The target is an ACT domain-containing protein from Spirochaetota, and the sequence used may cover just one domain of it.

Target sequence: MKIKQTSVALENKEGRLFELTYLLMRNQIDIRSFFVNEAAEFSGVHMILDKPDLALKVLKEKGYFVREVEVFALKADDRPGGLLKVLTVLKENGLNIEYVYGFGEKHEGKAIFVFRISDIDKAIEVIRSGLVESLDHDKVTGSRAASSWELVDTL

Starting minibinder, 87 residues: SKEEKKEEMRKLLKKYRKEVEEMLEELEEMGEKGLVSKKDVEEAKNMLKKALRLIKFAYNGTLEMMKLAIGAYEHAKEVLKEMKKKQ

Predicted complex (target, then binder):
Amino acid sequence: MKIKQTSVALENKEGRLFELTYLLMRNQIDIRSFFVNEAAEFSGVHMILDKPDLALKVLKEKGYFVREVEVFALKADDRPGGLLKVLTVLKENGLNIEYVYGFGEKHEGKAIFVFRISDIDKAIEVIRSGLVESLDHDKVTGSRAASSWELVDTL
Amino acid sequence: SKEEKKEEMRKLLKKYRKEVEEMLEELEEMGEKGLVSKKDVEEAKNMLKKALRLIKFAYNGTLEMMKLAIGAYEHAKEVLKEMKKKQ
């Protein structure tokens, strides 16, 4: 349920993103999804990688400022209001979402979204108790008024 | 709270900024005294200068950037430690 994200503080200079992606490609590390928090001097580059442990080692060796952080993912039909419901439940439980991004792959026709949040353990527990719908629920009702979202065990 | 965590991190980053500045002075001294090669000193200084820029930038940044800056400080300490072994 917790997923490893690789986060890099990358200088906003020409060619830095190319250098980063080239290094990962040379080491046969696939970028499955990413998100960039754009900022003035440094951007946060947040990636879901197929080989996160190797990536952490290689990036540190090359002098990148990198952290491994925990995120979680939800799989759901992309219906109006579904994301708002998830955000509302998390907010009502005192949980702050730092950011959300699309995973870039669909799984059995469902979009996957990655969430970075203030208290991941509490977030997972809240979602399990209040928002979890199986894929079977999605198949049963074509007329369901609210989107269904499911925790992803592994990517 | 998030603002309380940010304030705690700002205090830490202010301390770390000063420590990295001191590390840079120490590296400069090593190079001037010929204790380590000029190439090695310049490489270490470049890394510490990058860490210093991130620490300064992160002071008014997000919690995520602050945490990356803390990691940059730890890396700067490691670089200096390795340089001292070369003396």
């Amino acid at each position: 349920m917790k997923i490893k994200q690789t986060s890099v503080a990358l200088e906003n200079k020409e060619g830095r993103l190319f250098e980063l992606t080239y290094l990962l490609m040379r080491n046969q590390i696939d970028i499955r999804s990413f998100f960039v928090n754009e900022a003035a001097e440094f951007s946060g580059v947040h990636m879901i990688l197929d080989k996160p442990d190797l990536a952490l080692k290689v990036l540190k060796e090359k002098g990148y400022f990198v952290r491994e952080v925990e995120v979680f993912a939800l799989k759901a039909d992309d219906r109006p209001g579904g994301l708002l419901k998830v955000l509302t439940v998390l907010k009502e439980n005192g949980l702050n979402i730092e950011y959300v991004y699309g995973f870039g792959e669909k799984h059995e026709g469902k979009a996957i979204f990655v969430f970075r949040i203030s208290d991941i353990d509490k977030a997972i527990e809240v979602i399990r108790s209040g928002l979890v719908e199986s894929l079977d629920h999605d198949k049963v009702t074509g007329s369901r008024a609210a989107s269904s979202w499911e925790l992803v065990d592994t990517l | 709270s998030k603002e309380e965590k940010k304030e705690e991190m700002r205090k830490l980053l202010k301390k770390y900024r000063k420590e990295v500045e001191e590390m840079l002075e120490e590296l400069e001294e090593m190079g001037e005294k010929g204790l380590v090669s000029k190439k090695d000193v310049e490489e270490a200084k470049n890394m510490l200068k990058k860490a210093l820029r991130l620490i300064k930038f992160a002071y008014n940044g997000t919690l995520e950037m602050m945490k990356l800056a803390i990691g940059a400080y730890e890396h700067a300490k490691e670089v200096l430690k390795e340089m001292k072994k070369k003396q």

The site lies mainly on the target's β-strands and adjoining loops. Target Ala9, Phe42 and Phe65 offer a hydrophobic surface, with charged Glu11, Glu41 and Arg67 nearby, and the binder lays its second and third helices against it. All structures and effects described here come from a prediction model, so real binding may differ. Each mutant is compared with the parent, the best design up to that point.

## Mutant 1: Gly71Ala

With Gly71Ala, in the binder's third helix, predicted binding is stronger. The glycine has no consistent contact with the target, while the alanine just grazes target Val66. So light a touch may not explain the gain, and alanine's greater preference for helices could contribute. This mutant becomes the parent.

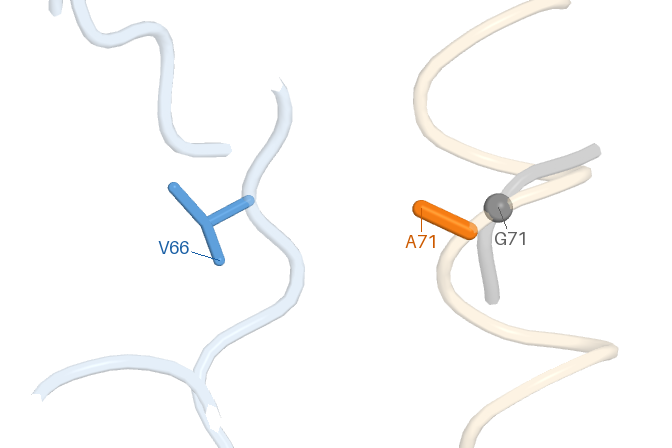
Gly71Ala beside target Val66, with the old residue in gray, the new side chain in orange and the target in blue. Here and below, any dashes link polar atoms that lie close in one sampled model; only those that persist from model to model count as bonds in the text.

## Mutant 2: Lys2Asn

Lys2Asn, in the first helix, leaves predicted binding about the same. A salt bridge to target Glu98 gives way to a glancing contact, while binder Glu64 settles against target Tyr99. The bridge seems to be worth little. The parent is kept.

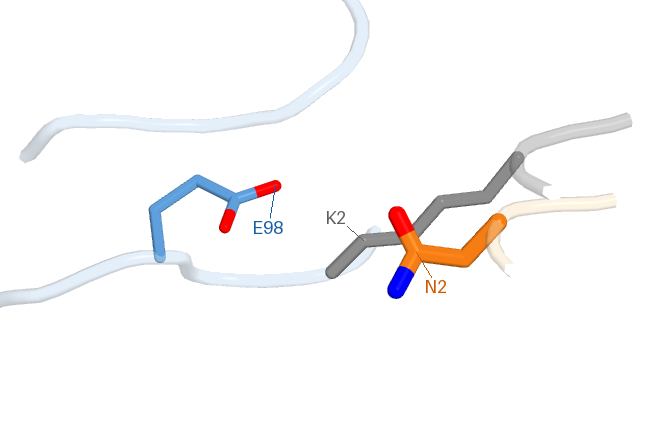
Lys2Asn with target Glu98.

## Mutant 3: Met47Glu + Leu54Tyr + Thr62Ser + Leu68Phe

This combination is predicted to impair binding and is dropped. Binder Met47 rests on target Gly63 and Phe65, contacts the glutamate gives up. Binder Tyr54 keeps the leucine's partners, Phe68 adds target Ser7 and Phe65, and loop position 62 stays off the interface. Salt bridges to target Glu41 and Glu98 also disappear. A charge beside target Phe65 is a plausible cost, but no mutation is isolated.

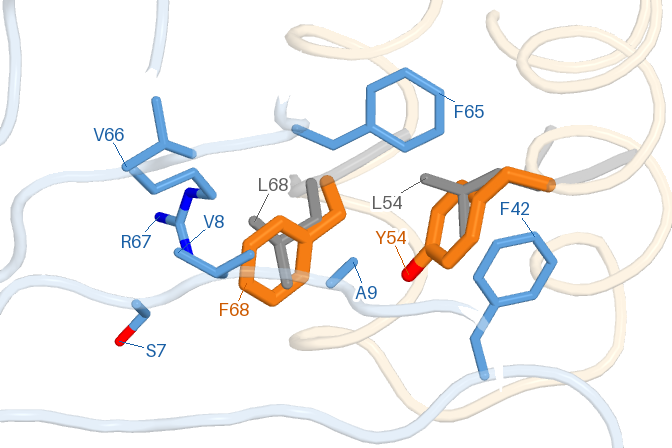
Leu68Phe and Leu54Tyr with target Ser7, Ala9, Phe42, Phe65 and neighbours.

## Mutant 4: Lys2Leu

The predicted effect of Lys2Leu is neutral, and the parent stands. Leucine loses the salt bridge to target Glu98 and finds no lasting partner. Together with the asparagine result, this suggests that the bridge is dispensable.

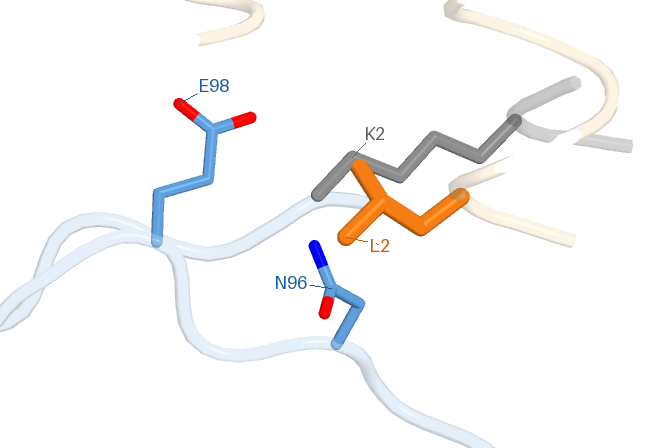
Lys2Leu with target Asn96 and Glu98.

## Mutant 5: Phe57Leu

After Phe57Leu, in the second helix, predicted binding is weaker. The binder's ring lies along target Ala39, Ala40, Glu41 and Phe42, whereas leucine reaches only Phe42. A broad, flat side chain probably covers this loop better, and the parent keeps its phenylalanine.

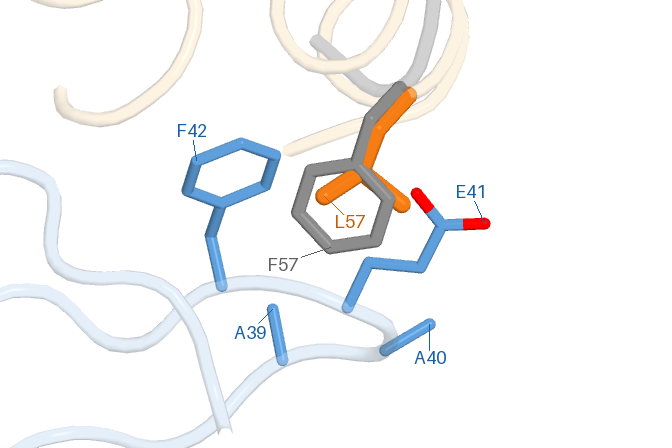
Phe57Leu with target Ala39, Ala40, Glu41 and Phe42.

## Mutant 6: Lys2Asp + Arg53Lys + Glu64Asp + Ala71Leu

These mutations are predicted to destabilize the complex severely and are discarded. In the parent, binder Lys2 pairs with target Glu98, Arg53 with target Glu11 and Glu41, and Glu64 with target Arg116. The mutant cannot be placed reliably, so its contacts are unknown. Shorter charged side chains may miss their partners, or binder Leu71 may crowd target Val66.

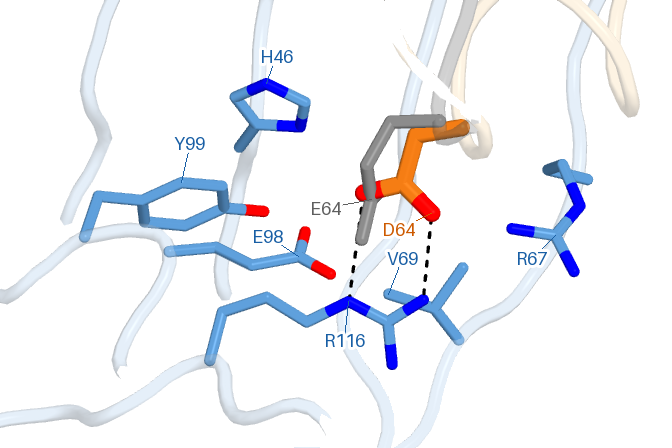
Glu64Asp among target residues including Glu98, Tyr99 and Arg116.

## Mutant 7: Leu54Ser

Leu54Ser makes predicted binding far weaker. From the second helix, the leucine nestles against target Ala9, Phe42 and Phe65; with serine, no dependable binding arrangement emerges. A small polar side chain presumably leaves this hydrophobic patch unfilled, which suggests that binder Leu54 is an anchor. It stays.

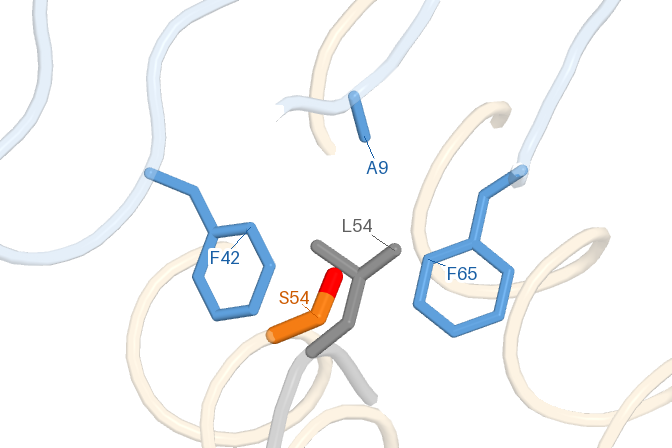
Leu54Ser with target Ala9, Phe42 and Phe65.

## Mutant 8: Arg53Gln + Lys67Arg + Leu68Val + Ala72Glu

The modelled interface deteriorates sharply with this set, which is not kept. The binder's position becomes uncertain, leaving only the old contacts as clues. Binder Gln53 lacks the charge that pairs with target Glu11 and Glu41, Arg67 remains positive near the target's own Arg67, Val68 has less reach toward the strands, and Glu72 puts a charge where alanine meets target Phe65. Any could contribute.

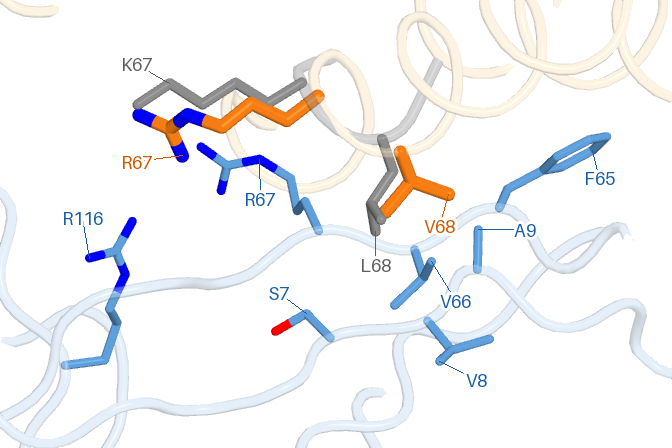
Leu68Val and Lys67Arg laid onto the parent's pose, with target residues including Val8, Ala9, Arg67 and Arg116.

## Mutant 9: Phe57Arg

Phe57Arg has a negative predicted effect. Arginine forms a salt bridge with target Glu41 but abandons target Ala39, Ala40 and Phe42. As with leucine here, less of the loop is covered, and the charge pair apparently does not compensate. The parent is unchanged.

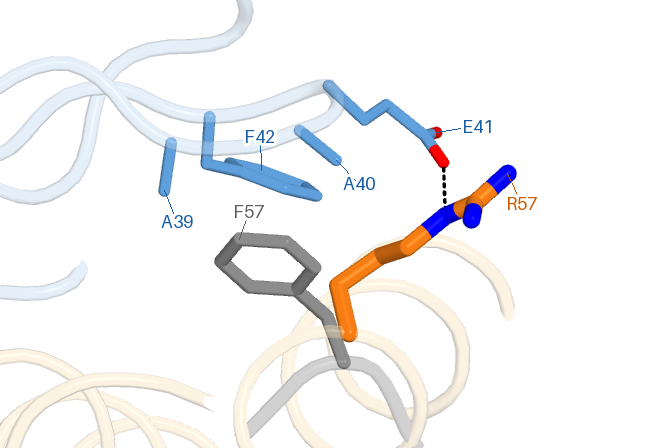
Phe57Arg with target Ala39 through Phe42.

## Mutant 10: Glu64Val

Glu64Val, in the third helix, is predicted to impair binding greatly and is set aside. The salt bridge to target Arg116 is exchanged for packing against target Tyr99. Elsewhere, binder Lys67 replaces Lys2 as the partner of target Glu98, and binder Leu54 loses target Ala9. Position 64 may need a polar side chain to keep the binder well seated.

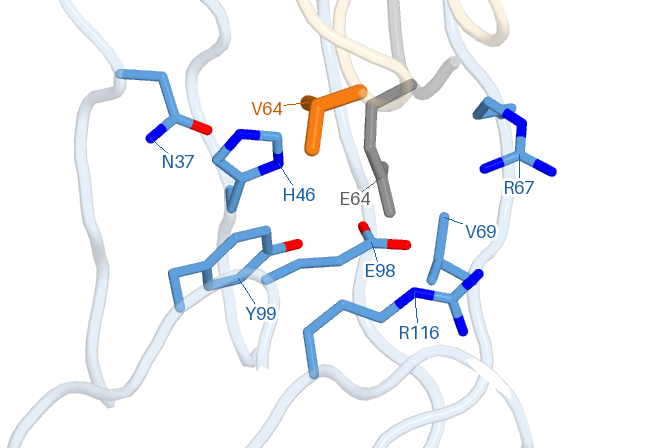
Glu64Val among target residues including His46, Glu98, Tyr99 and Arg116.

## Mutant 11: Ala76Ile

With Ala76Ile, the modelled interface improves. Alanine makes no regular contact from this part of the third helix, but isoleucine reaches target Phe65. Neighbouring binder His75 now rests on target Lys60 and hydrogen-bonds to its backbone, and binder Glu64 meets target Tyr99. Fuller burial of the target's Phe65 ring likely helps. This is the new parent.

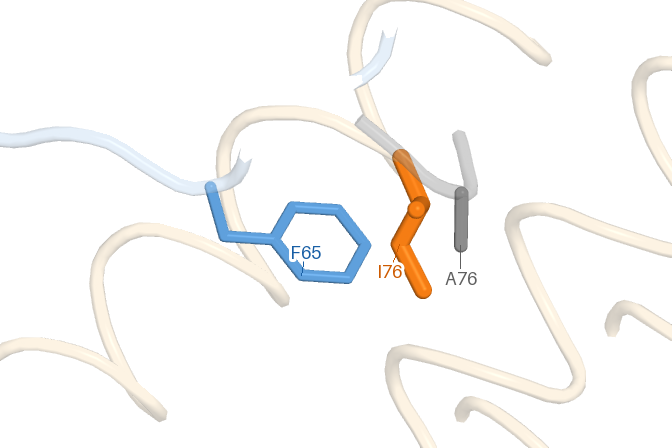
Ala76Ile with target Phe65.

## Mutant 12: Lys67Glu

Predicted binding is essentially unchanged by Lys67Glu. The binder's lysine lies against target Arg67 and near the similarly charged Arg116, and glutamate forms salt bridges with both. These contacts look favorable and do not explain the flat result. The mutation is not carried forward.

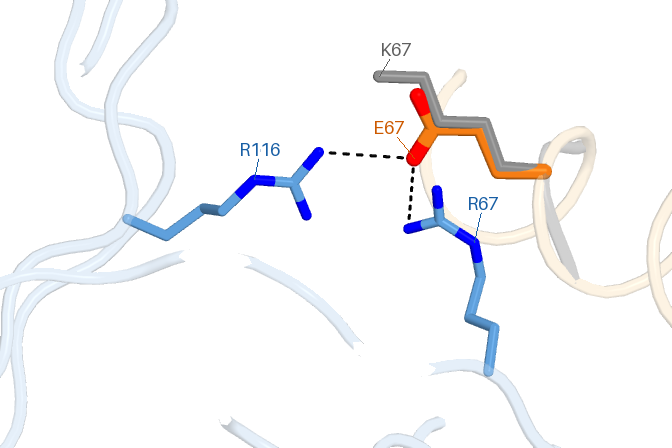
Lys67Glu with target Arg67 and Arg116.

## Mutant 13: Arg53Gly + Leu54Ile + Glu64Gln + Ile76Leu

Together these have a strongly negative predicted effect, and the parent stays. No trustworthy complex is obtained. Binder Gly53 and Gln64 cannot make the parent's salt bridges to target Glu11, Glu41 and Arg116, and glycine may loosen the helix. The swaps at 54 and 76 reshape side chains that touch target Phe65. Their separate effects are unknown.

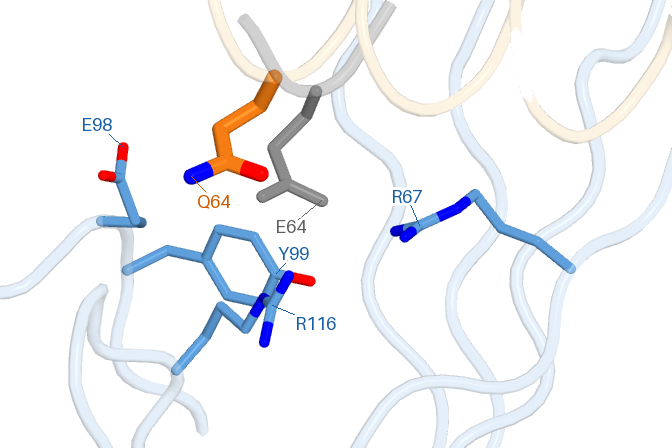
Glu64Gln laid onto the parent's pose, with target Arg67, Glu98, Tyr99 and Arg116.

## Mutant 14: Lys2Glu + Met47Leu + Lys67Asp + Leu68Phe

This set is predicted to stabilize the complex and becomes the parent. Binder Phe68 keeps most of the leucine's strand contacts, giving up target Val66 for Gly44 and His46. Binder Asp67 forms a salt bridge with target Arg67, Leu47 touches target Gly63 as well as Phe65, and Glu2 has no stable partner. Binder Glu64 leaves target Tyr99 and Arg116 to hydrogen-bond with target Asn37 and His46.

Wider strand coverage and matched charge may both help, but neither is isolated. Leu68Phe also appears in mutant 3, where predicted binding weakens, and glutamate alone at binder position 67 is neutral.

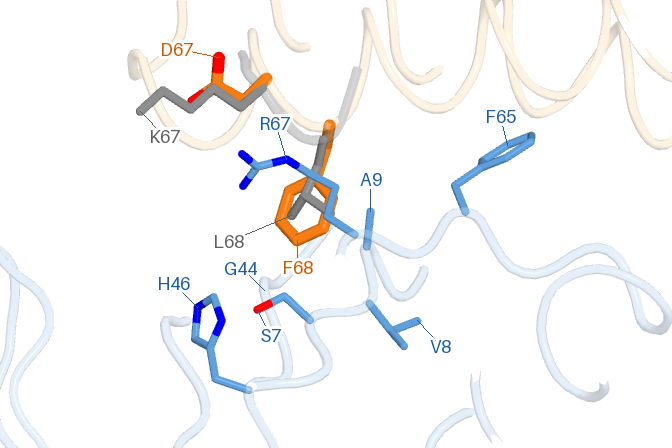
Leu68Phe and Lys67Asp with target residues including Ser7, Gly44, His46 and Arg67.

## Mutant 15: Ala72Leu

Predicted binding is much weaker with Ala72Leu. The alanine sits directly against target Phe65, and with leucine the model finds no convincing placement for the binder. There is probably little room for more than a methyl group, so alanine is retained.

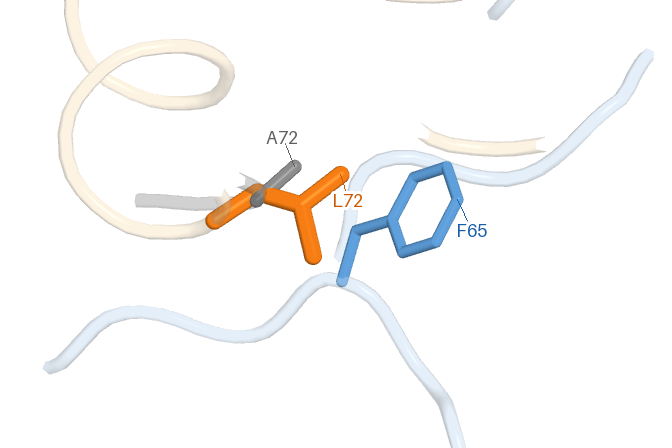
Ala72Leu with target Phe65.

## Mutant 16: Lys50Phe

With Lys50Phe, in the second helix, the modelled interface deteriorates badly. Both side chains lie against target Glu11, Phe42 and Phe65, but phenylalanine loses the hydrogen bond to the backbone of target Gly63. Binder Leu54 also leaves target Ala9, and binder His75 loses its hydrogen bond to target Lys60. Lysine seems to suit this spot by combining a nonpolar stem with a polar tip, and it is kept.

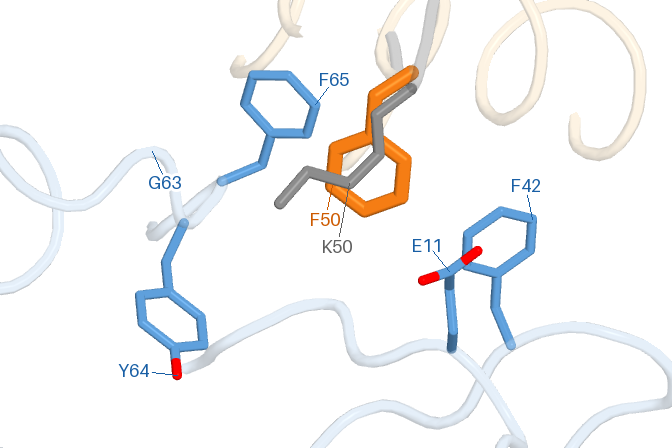
Lys50Phe with target Glu11, Phe42, Gly63, Tyr64 and Phe65.

## Mutant 17: Glu64Asn + Met65Gln + Ala72Asp + His75Gln

These mutations are predicted to impair binding severely and are rejected. The new contacts cannot be read with confidence. In the parent, binder Glu64 and His75 supply hydrogen bonds, Met65 covers target Phe42 and Ser43, and Ala72 meets target Phe65. Aspartate against that ring is a reasonable suspect, though the other mutations may matter too.

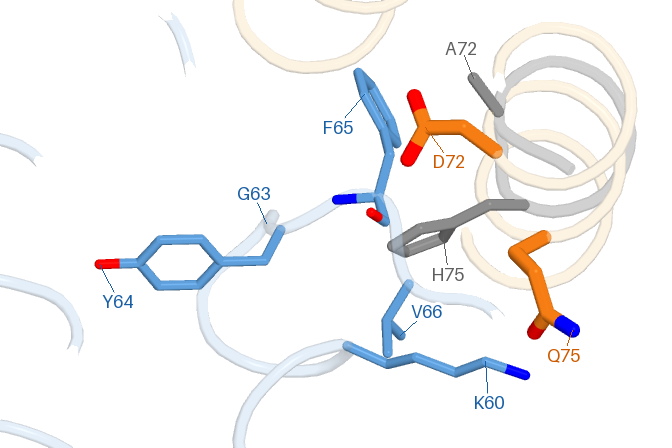
His75Gln and Ala72Asp laid onto the parent's pose, with target Lys60 and Gly63 through Val66.

## Mutant 18: Glu64Lys + Phe68Tyr + Ala71Arg + Ala72Leu

The predicted effect is heavily negative, and the parent stands. The binder has no reliable orientation, which Ala72Leu alone is enough to cause. Binder Arg71 might also repel target Arg67, while binder Lys64 and Tyr68 could disturb the contacts around target His46.

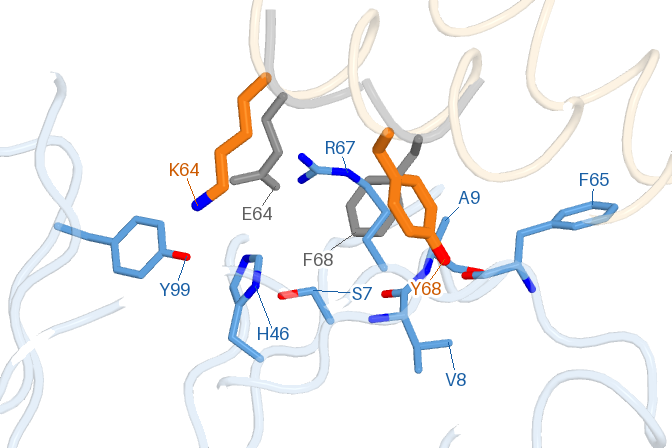
Phe68Tyr and Glu64Lys laid onto the parent's pose, with target residues including Ser7, His46, Arg67 and Tyr99.

## The final design

The best design is mutant 14, which carries Lys2Glu + Met47Leu + Lys67Asp + Leu68Phe + Gly71Ala + Ala76Ile. Its predicted binding is far stronger than the starting design's, and its interface is modelled with confidence.

Final sequence: SEEEKKEEMRKLLKKYRKEVEEMLEELEEMGEKGLVSKKDVEEAKNLLKKALRLIKFAYNGTLEMMDFAIAAYEHIKEVLKEMKKKQ

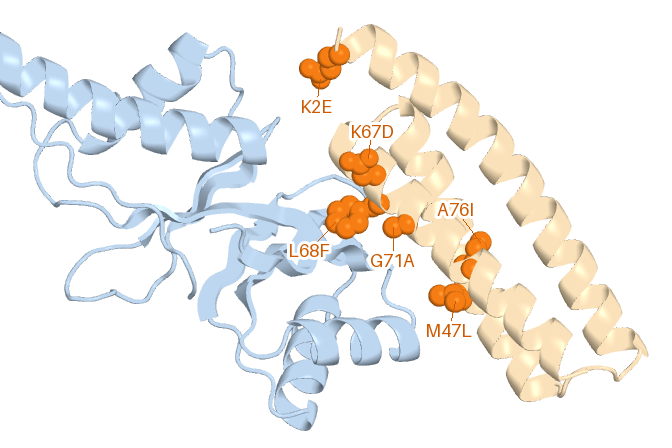
The final complex, with the target in pale blue, the binder in pale orange and side chains that differ from the start as orange spheres.

The predictions favor a hydrophobic binder face over target Ala9, Phe42 and Phe65. On the binder, this means leucine at 54, an aromatic ring at 57 and isoleucine at 76, with Leu47, Met65 and Phe68 extending the packing, although those three are never tested alone. Alanine is preferred to glycine at 71 and to leucine at 72.

Around that face, the predictions favor polar side chains with specific partners: Lys50 for the backbone of target Gly63, and Glu64 for target Asn37 and His46. The evidence is less direct for binder Arg53, Asp67 and His75, which engage target Glu11, Arg67 and Lys60 respectively. Binder position 2 appears to matter little.

The changes to avoid are a small polar residue at 54, less loop coverage at 57, hydrophobic replacements at 50 or 64, and bulk, or probably charge, at 72. An added salt bridge does not by itself ensure stronger predicted binding, especially when it costs packing.